The starting design was a 124-residue nanobody (VHH) modelled against an LSM domain-containing protein from Brassica. Every structure and outcome described here was computed, and none was confirmed by experiment.

Target sequence: MSTGEKFELGVALKGKRMCVTTNKGSSYQGILEQITDCACHGASLLLRDGTMQYFLAFSDIKEMKEEVELEETLLDVDTEIDQ

Starting design: QVQLQESGGGLVQAGGSLRLSCTVSGRVLSDDVLGWFRQAAGKGREFVAAMTWSGGLIYHTDSVKGRFTISKDSAKNTMYLQMNSLKPEDTAVYYCAHAEDSVIAFGAESYDNWGQGTQVTVSS

Backbone model:
Amino acid sequence: MSTGEKFELGVALKGKRMCVTTNKGSSYQGILEQITDCACHGASLLLRDGTMQYFLAFSDIKEMKEEVELEETLLDVDTEIDQ
Amino acid sequence: QVQLQESGGGLVQAGGSLRLSCTVSGRVLSDDVLGWFRQAAGKGREFVAAMTWSGGLIYHTDSVKGRFTISKDSAKNTMYLQMNSLKPEDTAVYYCAHAEDSVIAFGAESYDNWGQGTQVTVSS
């Protein structure tokens, strides 16, 4: 993903739950709290997953996307879980 | 395998400055994270600042932004914490820490190797 694509997606997803895959292949999930762009370190993002916080450079991000559960699975479970 | 040793702690008056050093031995890759934590008496270890060894990512916790600066000297295999405008609440044992991950985590449990700590005491 280009830096511009990451910025556009980050603006769209601020406050929402994300999944980020690093260039090393590691995955991180959490709420996107902040996107920063500073001349000193370039563009970065801050994720929160409960009490855990992670700070990642855009240059280390291979892929980023909204974390979304499958709707068909939720519909099946909702019918039975309301009991 | 990675070994860390802090130095530079001491007693200083409020408003003063100190520079902590963390000498690193063993194999540290450019994406590895080195950071500073502190532990006040009776408290857990609190994240202060961290950087990737390459210098490509740097983060300081909000309570120290503008006062503390993390840096490194690759030729000396040493990480530094320049602490300016010190306050009594900065009093703690300061630890350097290392993780083999390129993501800066704020939790102490994410770091694999630790130094022995150096005491910083800020008098009012």
């Amino acid at each position: 993903m280009s830096t511009g694509e990451k910025f556009e997606l980050g603006v769209a997803l601020k406050g929402k739950r994300m999944c980020v895959t690093t260039n090393k292949g590691s995955s991180y999930q959490g709420i996107l709290e902040q996107i920063t762009d500073c001349a000193c370190h370039g563009a970065s993002l801050l994720l929160r997953d409960g009490t855990m916080q992670y700070f990642l450079a855009f240059s280390d991000i291979k892929e980023m996307k909204e974390e979304v559960e499958l709707e068909e699975t939720l519909l099946d479970v909702d019918t039975e879980i309301d009991q | 395998q990675v070994q860390l040793q802090e130095s530079g702690g001491g007693l200083v008056q409020a408003g003063g400055s100190l520079r902590l050093s963390c000498t690193v031995s063993g194999r540290v890759l450019s994406d590895d994270v080195l950071g500073w934590f502190r532990q006040a008496a009776g408290k857990g270890r609190e994240f202060v600042a961290a950087m990737t060894w390459s210098g490509g990512l740097i983060y300081h916790t909000d309570s120290v932004k503008g006062r503390f600066t993390i840096s490194k000297d690759s030729a000396k295999n040493t990480m530094y914490l320049q602490m300016n405008s010190l306050k009594p609440e900065d009093t703690a044992v300061y630890y350097c820490a290392h993780a083999e991950d390129s993501v800066i985590a704020f939790g102490a449990e994410s770091y694999d190797n630790w130094g022995q700590g150096t005491q910083v005491t800020v008098s009012s």

Residues are numbered sequentially along each chain, without an antibody numbering scheme. The binder's CDR3 lay along a target strand, with Ile104 and Phe106 forming backbone hydrogen bonds to target Phe55 and Gln53. Binder Val103, Ala105 and Glu109 packed against neighbouring target side chains, while Asp101 and Ser102 hydrogen-bonded to target Tyr28 and Asp60. In CDR2, Leu57 and Tyr59 rested on target Phe55, and Ile58 on target His41. In CDR1, Asp31 formed a salt bridge with target Lys24.

Each candidate was made from the best design so far, called the incumbent, and compared with it.

## Candidate 1: positions 103, 105 and 110

The binder with V103I, A105G and S110E was predicted to be a far weaker hit than the incumbent. In CDR3, Val103 had packed against target Tyr28, Tyr54 and Leu56, Ala105 had rested on Tyr54, and Ser110 had grazed Met52. The candidate could not be placed reliably. Isoleucine may have crowded its site, or glycine loosened the loop, but the three effects could not be separated.

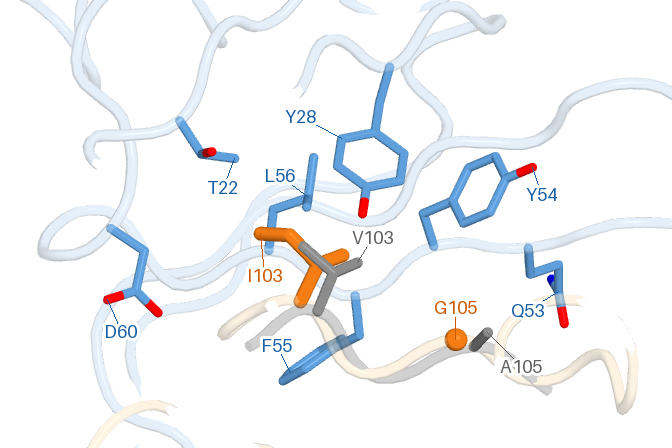
V103I and A105G near target Tyr28, Tyr54 and Leu56, with old side chains in gray, new ones in orange and target residues in blue. These views use one predicted model apiece and draw its polar contacts as dashes; a bond that most other predictions lack is treated as absent in the text.

## Candidate 2: position 110

The predicted effect of S110G on binding was positive. Glycine only brushed target Met52, as serine had, but binder Phe106 gained packing against target Phe55. Glycine allows backbone shapes that other residues resist, so it may have let CDR3 settle more closely. S110G was carried forward.

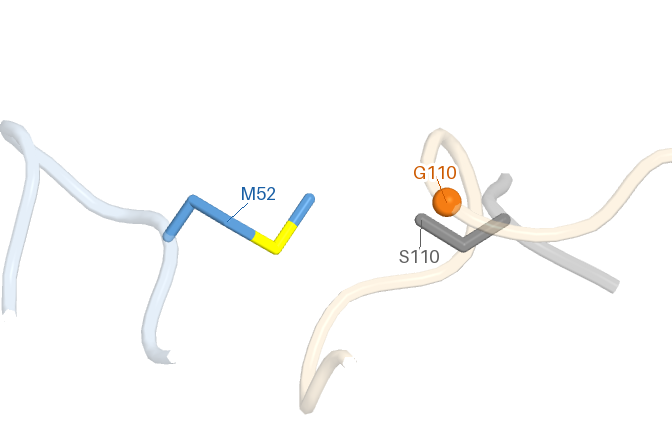
S110G beside target Met52.

## Candidate 3: position 109

The E109V variant's modelled engagement with the target remained about steady. Valine packed against target Met52 as glutamate had, suggesting that this CDR3 contact did not need a charge. Binder Glu100 gained a backbone hydrogen bond to target Lys24, without a clear benefit. The incumbent stayed.

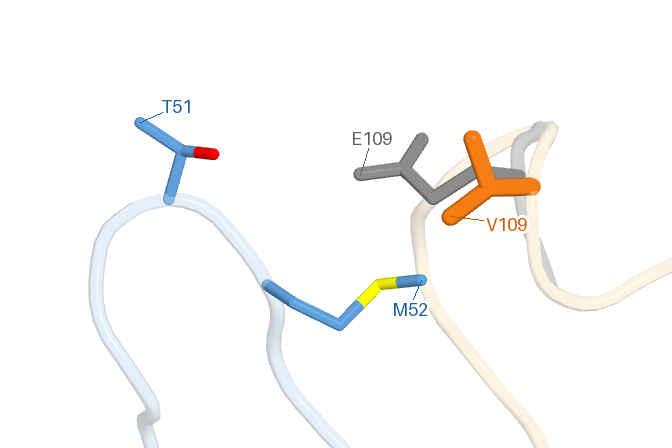
E109V beside target Thr51 and Met52.

## Candidate 4: positions 57, 59 and 109

The variant with L57I, Y59K and E109D was predicted to engage the target about as strongly as the incumbent did. Binder Leu57 had covered target Phe55, Leu56 and Ala57, whereas isoleucine met His41 and Phe55. Lys59 kept tyrosine's contact with Phe55, plausibly through its hydrocarbon stem, while the shorter Asp109 lost steady contact with Met52. These positions seemed tolerant, although gains and losses could have cancelled. The edits were not kept.

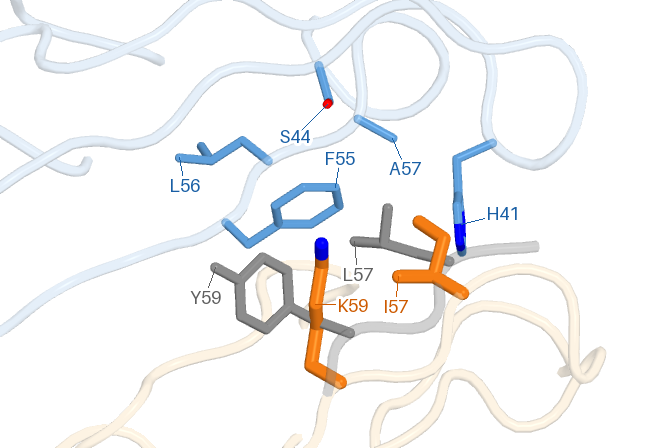
L57I and Y59K near target His41, Phe55, Leu56 and Ala57.

## Candidate 5: position 31

D31L amounted to a downgrade in predicted binding. In the incumbent, Asp31 of CDR1 packed against target Lys24, and leucine did the same. The contacts therefore left the loss unexplained, though removing a negative charge beside a lysine may have cost some attraction. Asp31 was retained.

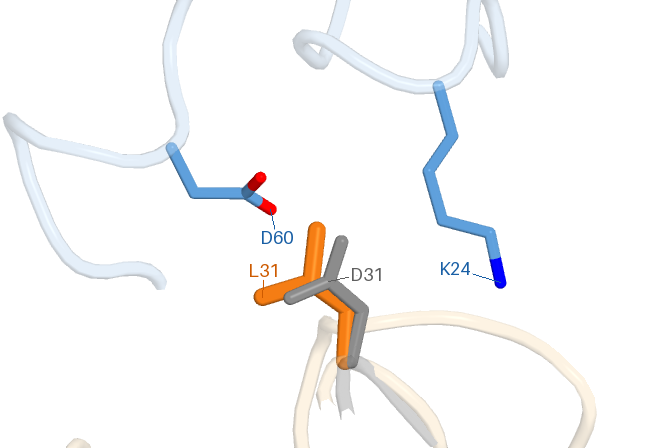
D31L near target Lys24 and Asp60.

## Candidate 6: position 58

Introducing I58P gave looser predicted binding. In the incumbent, Ile58 of CDR2 lightly touched target His41 and Phe55, while proline skimmed Cys40 and His41. Such faint contacts explained little. Proline restricts the backbone and removes its hydrogen-bond donor, which may not have suited this version of the binder. The incumbent stayed.

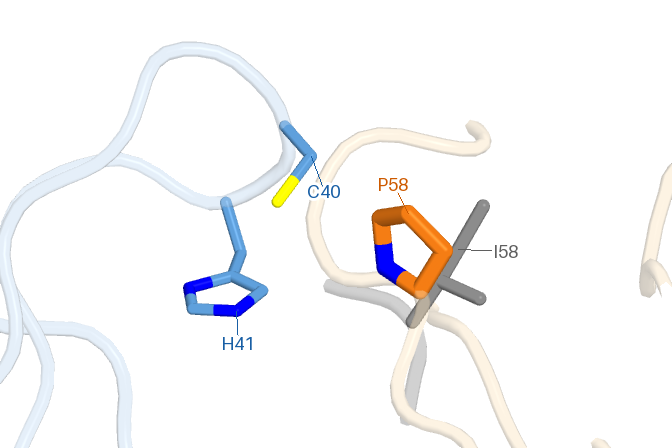
I58P beside target Cys40 and His41.

## Candidate 7: positions 57, 59 and 100

The binder with L57R, Y59I and E100L came out as a weaker predicted hit than the incumbent. Arg57 kept leucine's packing on target Phe55 and Ala57 but lost Leu56, and Ile59 took over tyrosine's contact with Phe55. In CDR3, Leu100 made a backbone hydrogen bond to target Lys24, which glutamate had only grazed. A charge on the hydrophobic patch, or one fewer acid near Lys24, could have been responsible. None of the edits was kept.

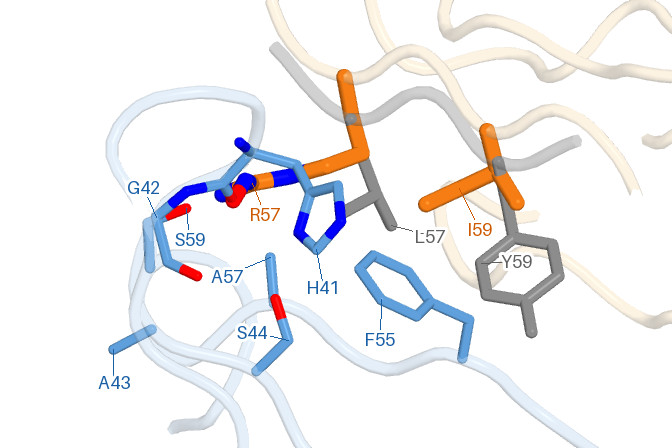
L57R and Y59I near target His41, Phe55 and Ala57.

## Candidate 8: positions 59, 104 and 107

The combined effect of Y59F, I104K and G107D on predicted binding was strongly negative. Binder Tyr59 and Ile104 had both packed on target Phe55, with Ile104 also bonding to its backbone, and Gly107 had sat lightly against Met52. No dependable pose emerged. Adding charges along a largely hydrophobic strand was a plausible cause, but no single edit could be blamed. The incumbent stayed.

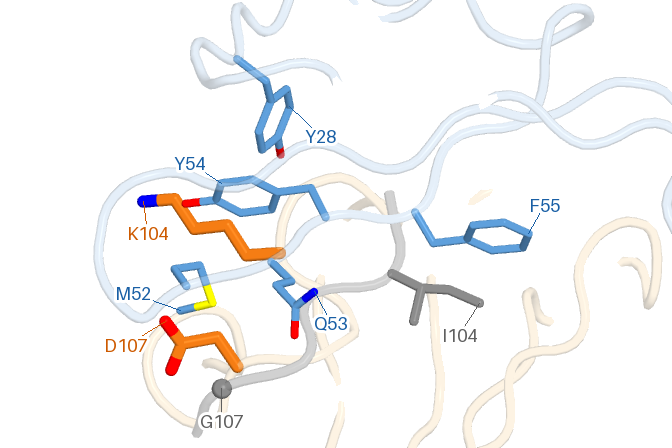
I104K and G107D, laid onto the earlier design's pose, near target Met52, Tyr54 and Phe55.

## Candidate 9: position 106, tyrosine

The F106Y variant's modelled engagement with the target faded sharply. Phe106 in CDR3 had packed against target Leu46, Gln53 and Phe55 while bonding to the Gln53 backbone. With tyrosine, the binder had no reliable placement. The only addition was a hydroxyl, which may have found neither room nor a hydrogen-bond partner. The edit was dropped.

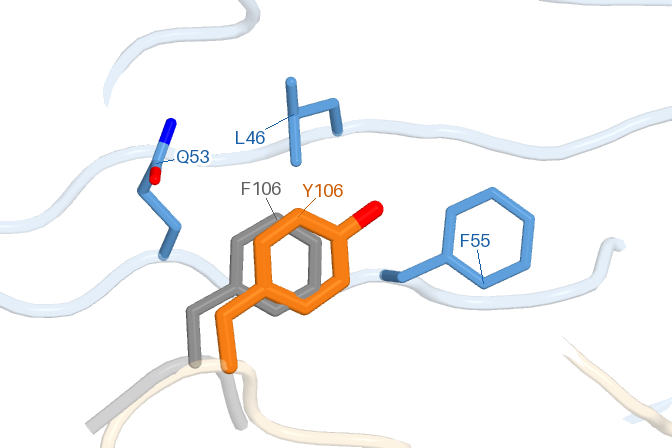
F106Y among target Leu46, Gln53 and Phe55.

## Candidate 10: position 106, histidine

The F106H variant was predicted to engage the target far less strongly than the incumbent did. Its pose was too uncertain to show what replaced phenylalanine's contacts. Histidine is smaller, so bulk alone was an unlikely explanation. Its polar ring probably made a poor partner for target Leu46 and Phe55. The incumbent stayed.

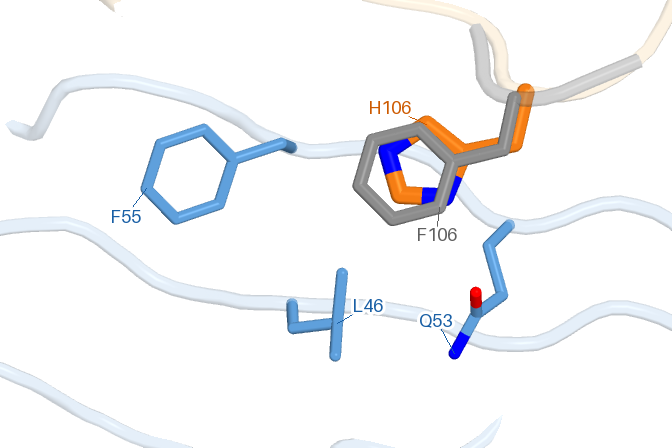
F106H among target Leu46, Gln53 and Phe55.

## Candidate 11: position 106, tryptophan

F106W was a large downgrade to predicted binding. Again, no trustworthy pose replaced the one in which phenylalanine met target Leu46, Gln53 and Phe55. Tryptophan is largely hydrophobic, but its broad, rigid ring system may not have fitted while the backbone stayed paired with the target strand. It was not kept.

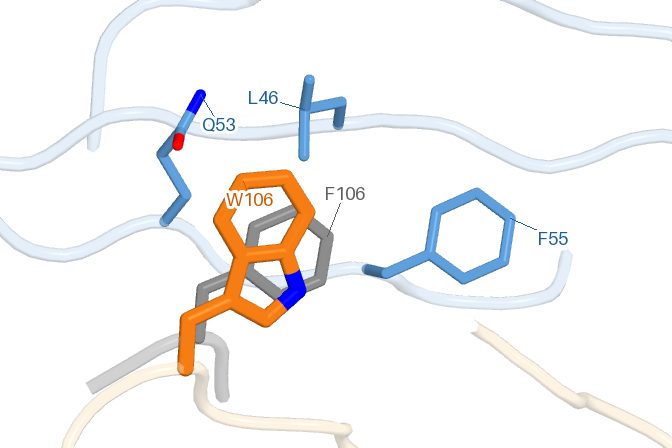
F106W among target Leu46, Gln53 and Phe55.

## Candidate 12: position 106, methionine

Introducing F106M gave tighter predicted binding. Methionine preserved the packing against target Leu46, Gln53 and Phe55, along with the backbone hydrogen bond to Gln53. Since the partners were unchanged, the gain presumably lay in the fit: a slim, flexible, nonpolar chain can adapt where a ring cannot. That reading also suited the results with tyrosine, histidine and tryptophan. F106M joined S110G in the incumbent.

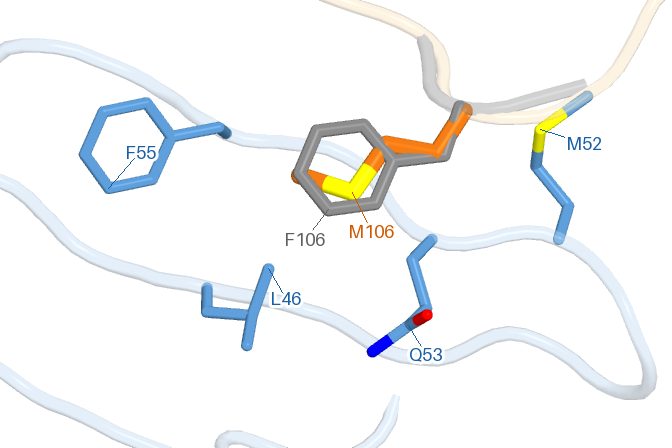
F106M among target Leu46, Met52, Gln53 and Phe55.

## Candidate 13: positions 31, 57 and 101

The binder with D31R, L57K and D101N was a far weaker hit than the incumbent in the prediction. Asp31 had lain just within reach of target Lys24, Leu57 had covered Phe55, Leu56 and Ala57, and Asp101 had hydrogen-bonded to Tyr28. The candidate found no convincing pose. Every edit made the binder more positive, perhaps repelling Lys24 or disturbing the hydrophobic patch, but their shares were unknown. All were discarded.

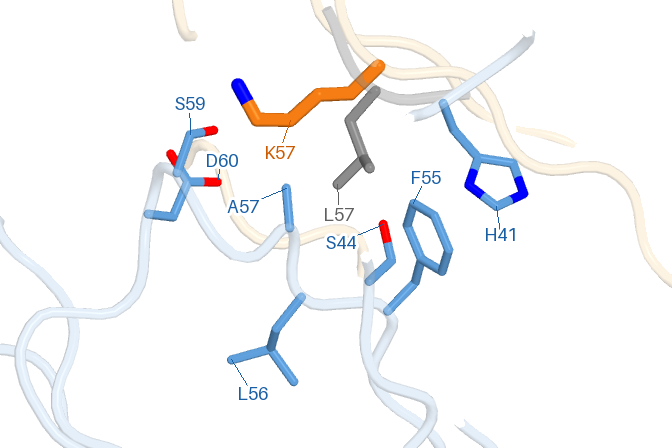
L57K near target Phe55, Leu56 and Ala57.

## Candidate 14: position 58

The predicted effect of I58P, now tried with Met106 present, was negative. Isoleucine had brushed target His41 and Phe55, and proline brushed both of these and Cys40. The contacts again offered no clear explanation, but proline alone had now fared worse in two backgrounds. The incumbent stayed.

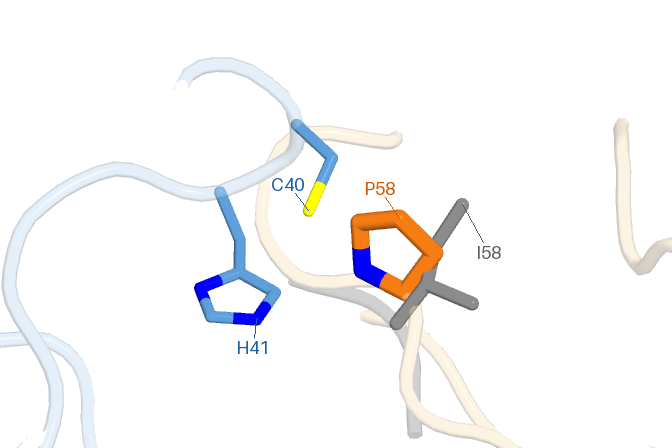
I58P beside target Cys40 and His41.

## Candidate 15: positions 29, 58 and 99

With L29D, I58P and A99R together, modelled engagement with the target intensified. Neither Leu29 in CDR1 nor Ala99 in CDR3 had made steady target contact. Asp29 now just reached target Lys24, and Arg99 hydrogen-bonded to target Tyr28. Pro58 traded isoleucine's light touch on His41 and Phe55 for one on Cys40 and His41, while binder Asp101 gained a hydrogen bond to target Ser26.

Because I58P alone had been unfavourable, the new polar contacts were the likelier source of the gain, although neither L29D nor A99R was tested separately. All three edits were carried forward.

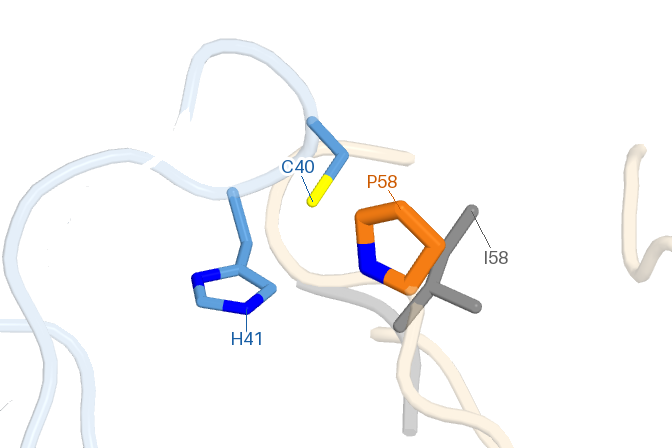
I58P, one of this candidate's edits, beside target Cys40 and His41.

## Candidate 16: position 104

The I104F variant was computed to engage the target much less strongly than the incumbent did. Phenylalanine kept isoleucine's packing and backbone bond with target Phe55 and also reached His41. However, binder Leu57 lost target Phe55 and Ala57 and met Cys40 instead, while binder Ser102 lost its hydrogen bond to target Asp60. The larger ring appeared to gain its own contact by displacing others. Ile104 was retained.

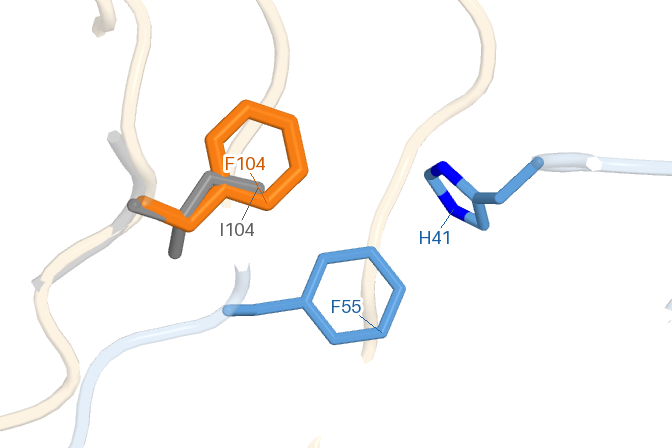
I104F beside target His41 and Phe55.

## Candidate 17: position 105

A105F proved a major downgrade to predicted binding. Phenylalanine packed against target Met52 and Tyr54, just as alanine had in the incumbent. Yet binder Met106 lost target Leu46, and binder Glu109 lost target Met52. The added bulk probably propped this part of CDR3 away from the surface. Ala105 was retained.

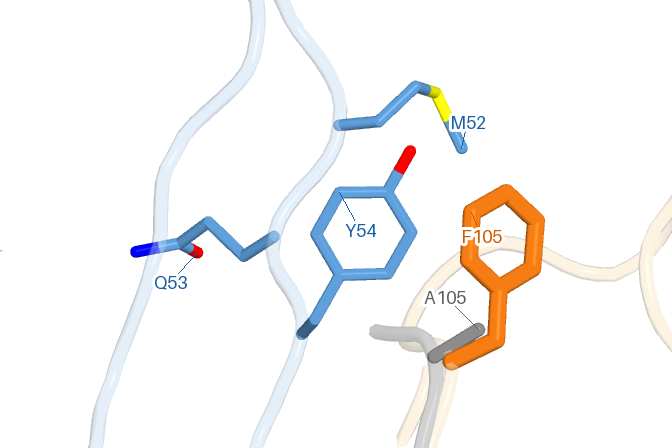
A105F beside target Met52, Gln53 and Tyr54.

## Candidate 18: position 103

Introducing V103K gave far looser predicted binding. Valine had nestled among target Tyr28, Tyr54 and Leu56, and with lysine the binder could not be positioned with confidence. A long, charged side chain was probably ill suited to this compact hydrophobic site. The incumbent stayed.

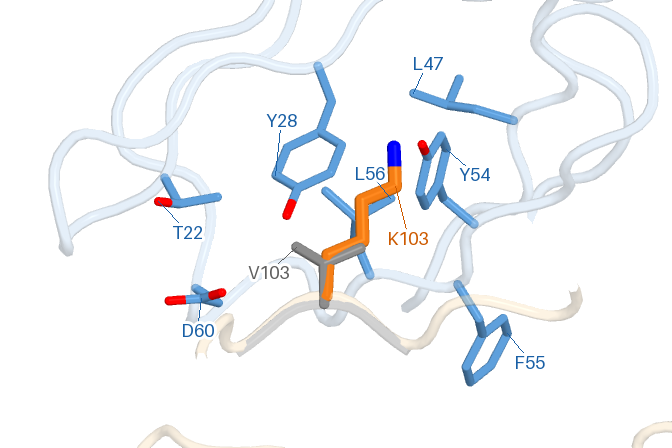
V103K, laid onto the earlier design's pose, near target Tyr28, Tyr54 and Leu56.

## The resulting design

The best design overall was candidate 15, carrying L29D, I58P, A99R, F106M and S110G. Its interface was modelled with confidence, and its predicted binding was far better than the starting design's.

Final sequence: QVQLQESGGGLVQAGGSLRLSCTVSGRVDSDDVLGWFRQAAGKGREFVAAMTWSGGLPYHTDSVKGRFTISKDSAKNTMYLQMNSLKPEDTAVYYCAHREDSVIAMGAEGYDNWGQGTQVTVSS

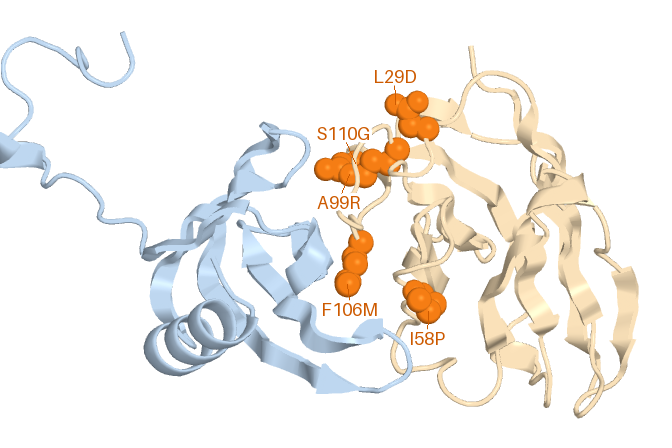
The whole final complex, with the target in pale blue, the binder in pale orange and side chains that differ from the start as orange spheres.

## What this target wanted

The predictions favoured a CDR3 whose backbone paired with target Gln53 and Phe55, using modest nonpolar side chains. Binder Val103 sat among target Tyr28, Tyr54 and Leu56, Ile104 against Phe55, and the small Ala105 against Met52 and Tyr54. At binder position 106, flexible methionine suited target Leu46 and Phe55 better than any ring tried. Glycine was preferred to serine at 110.

Polar contacts surrounded this core. Binder Arg99 and Asp101 bonded to target Tyr28, Asp101 also to Ser26, and Ser102 to Asp60. An acidic CDR1 appeared to suit target Lys24, with Asp31 packing against it and Asp32 forming the final salt bridge. Binder positions 57 and 59, on target Phe55, and 109, on Met52, seemed more forgiving, though candidates with a positive charge at 57 fared worse.

The predictions disfavoured lysine at 103, phenylalanine at 104 or 105, polar or larger rings at 106, leucine in place of Asp31, and proline at 58 as a lone edit. Above all, they favoured side chains that fitted the strand without disturbing their neighbours' contacts.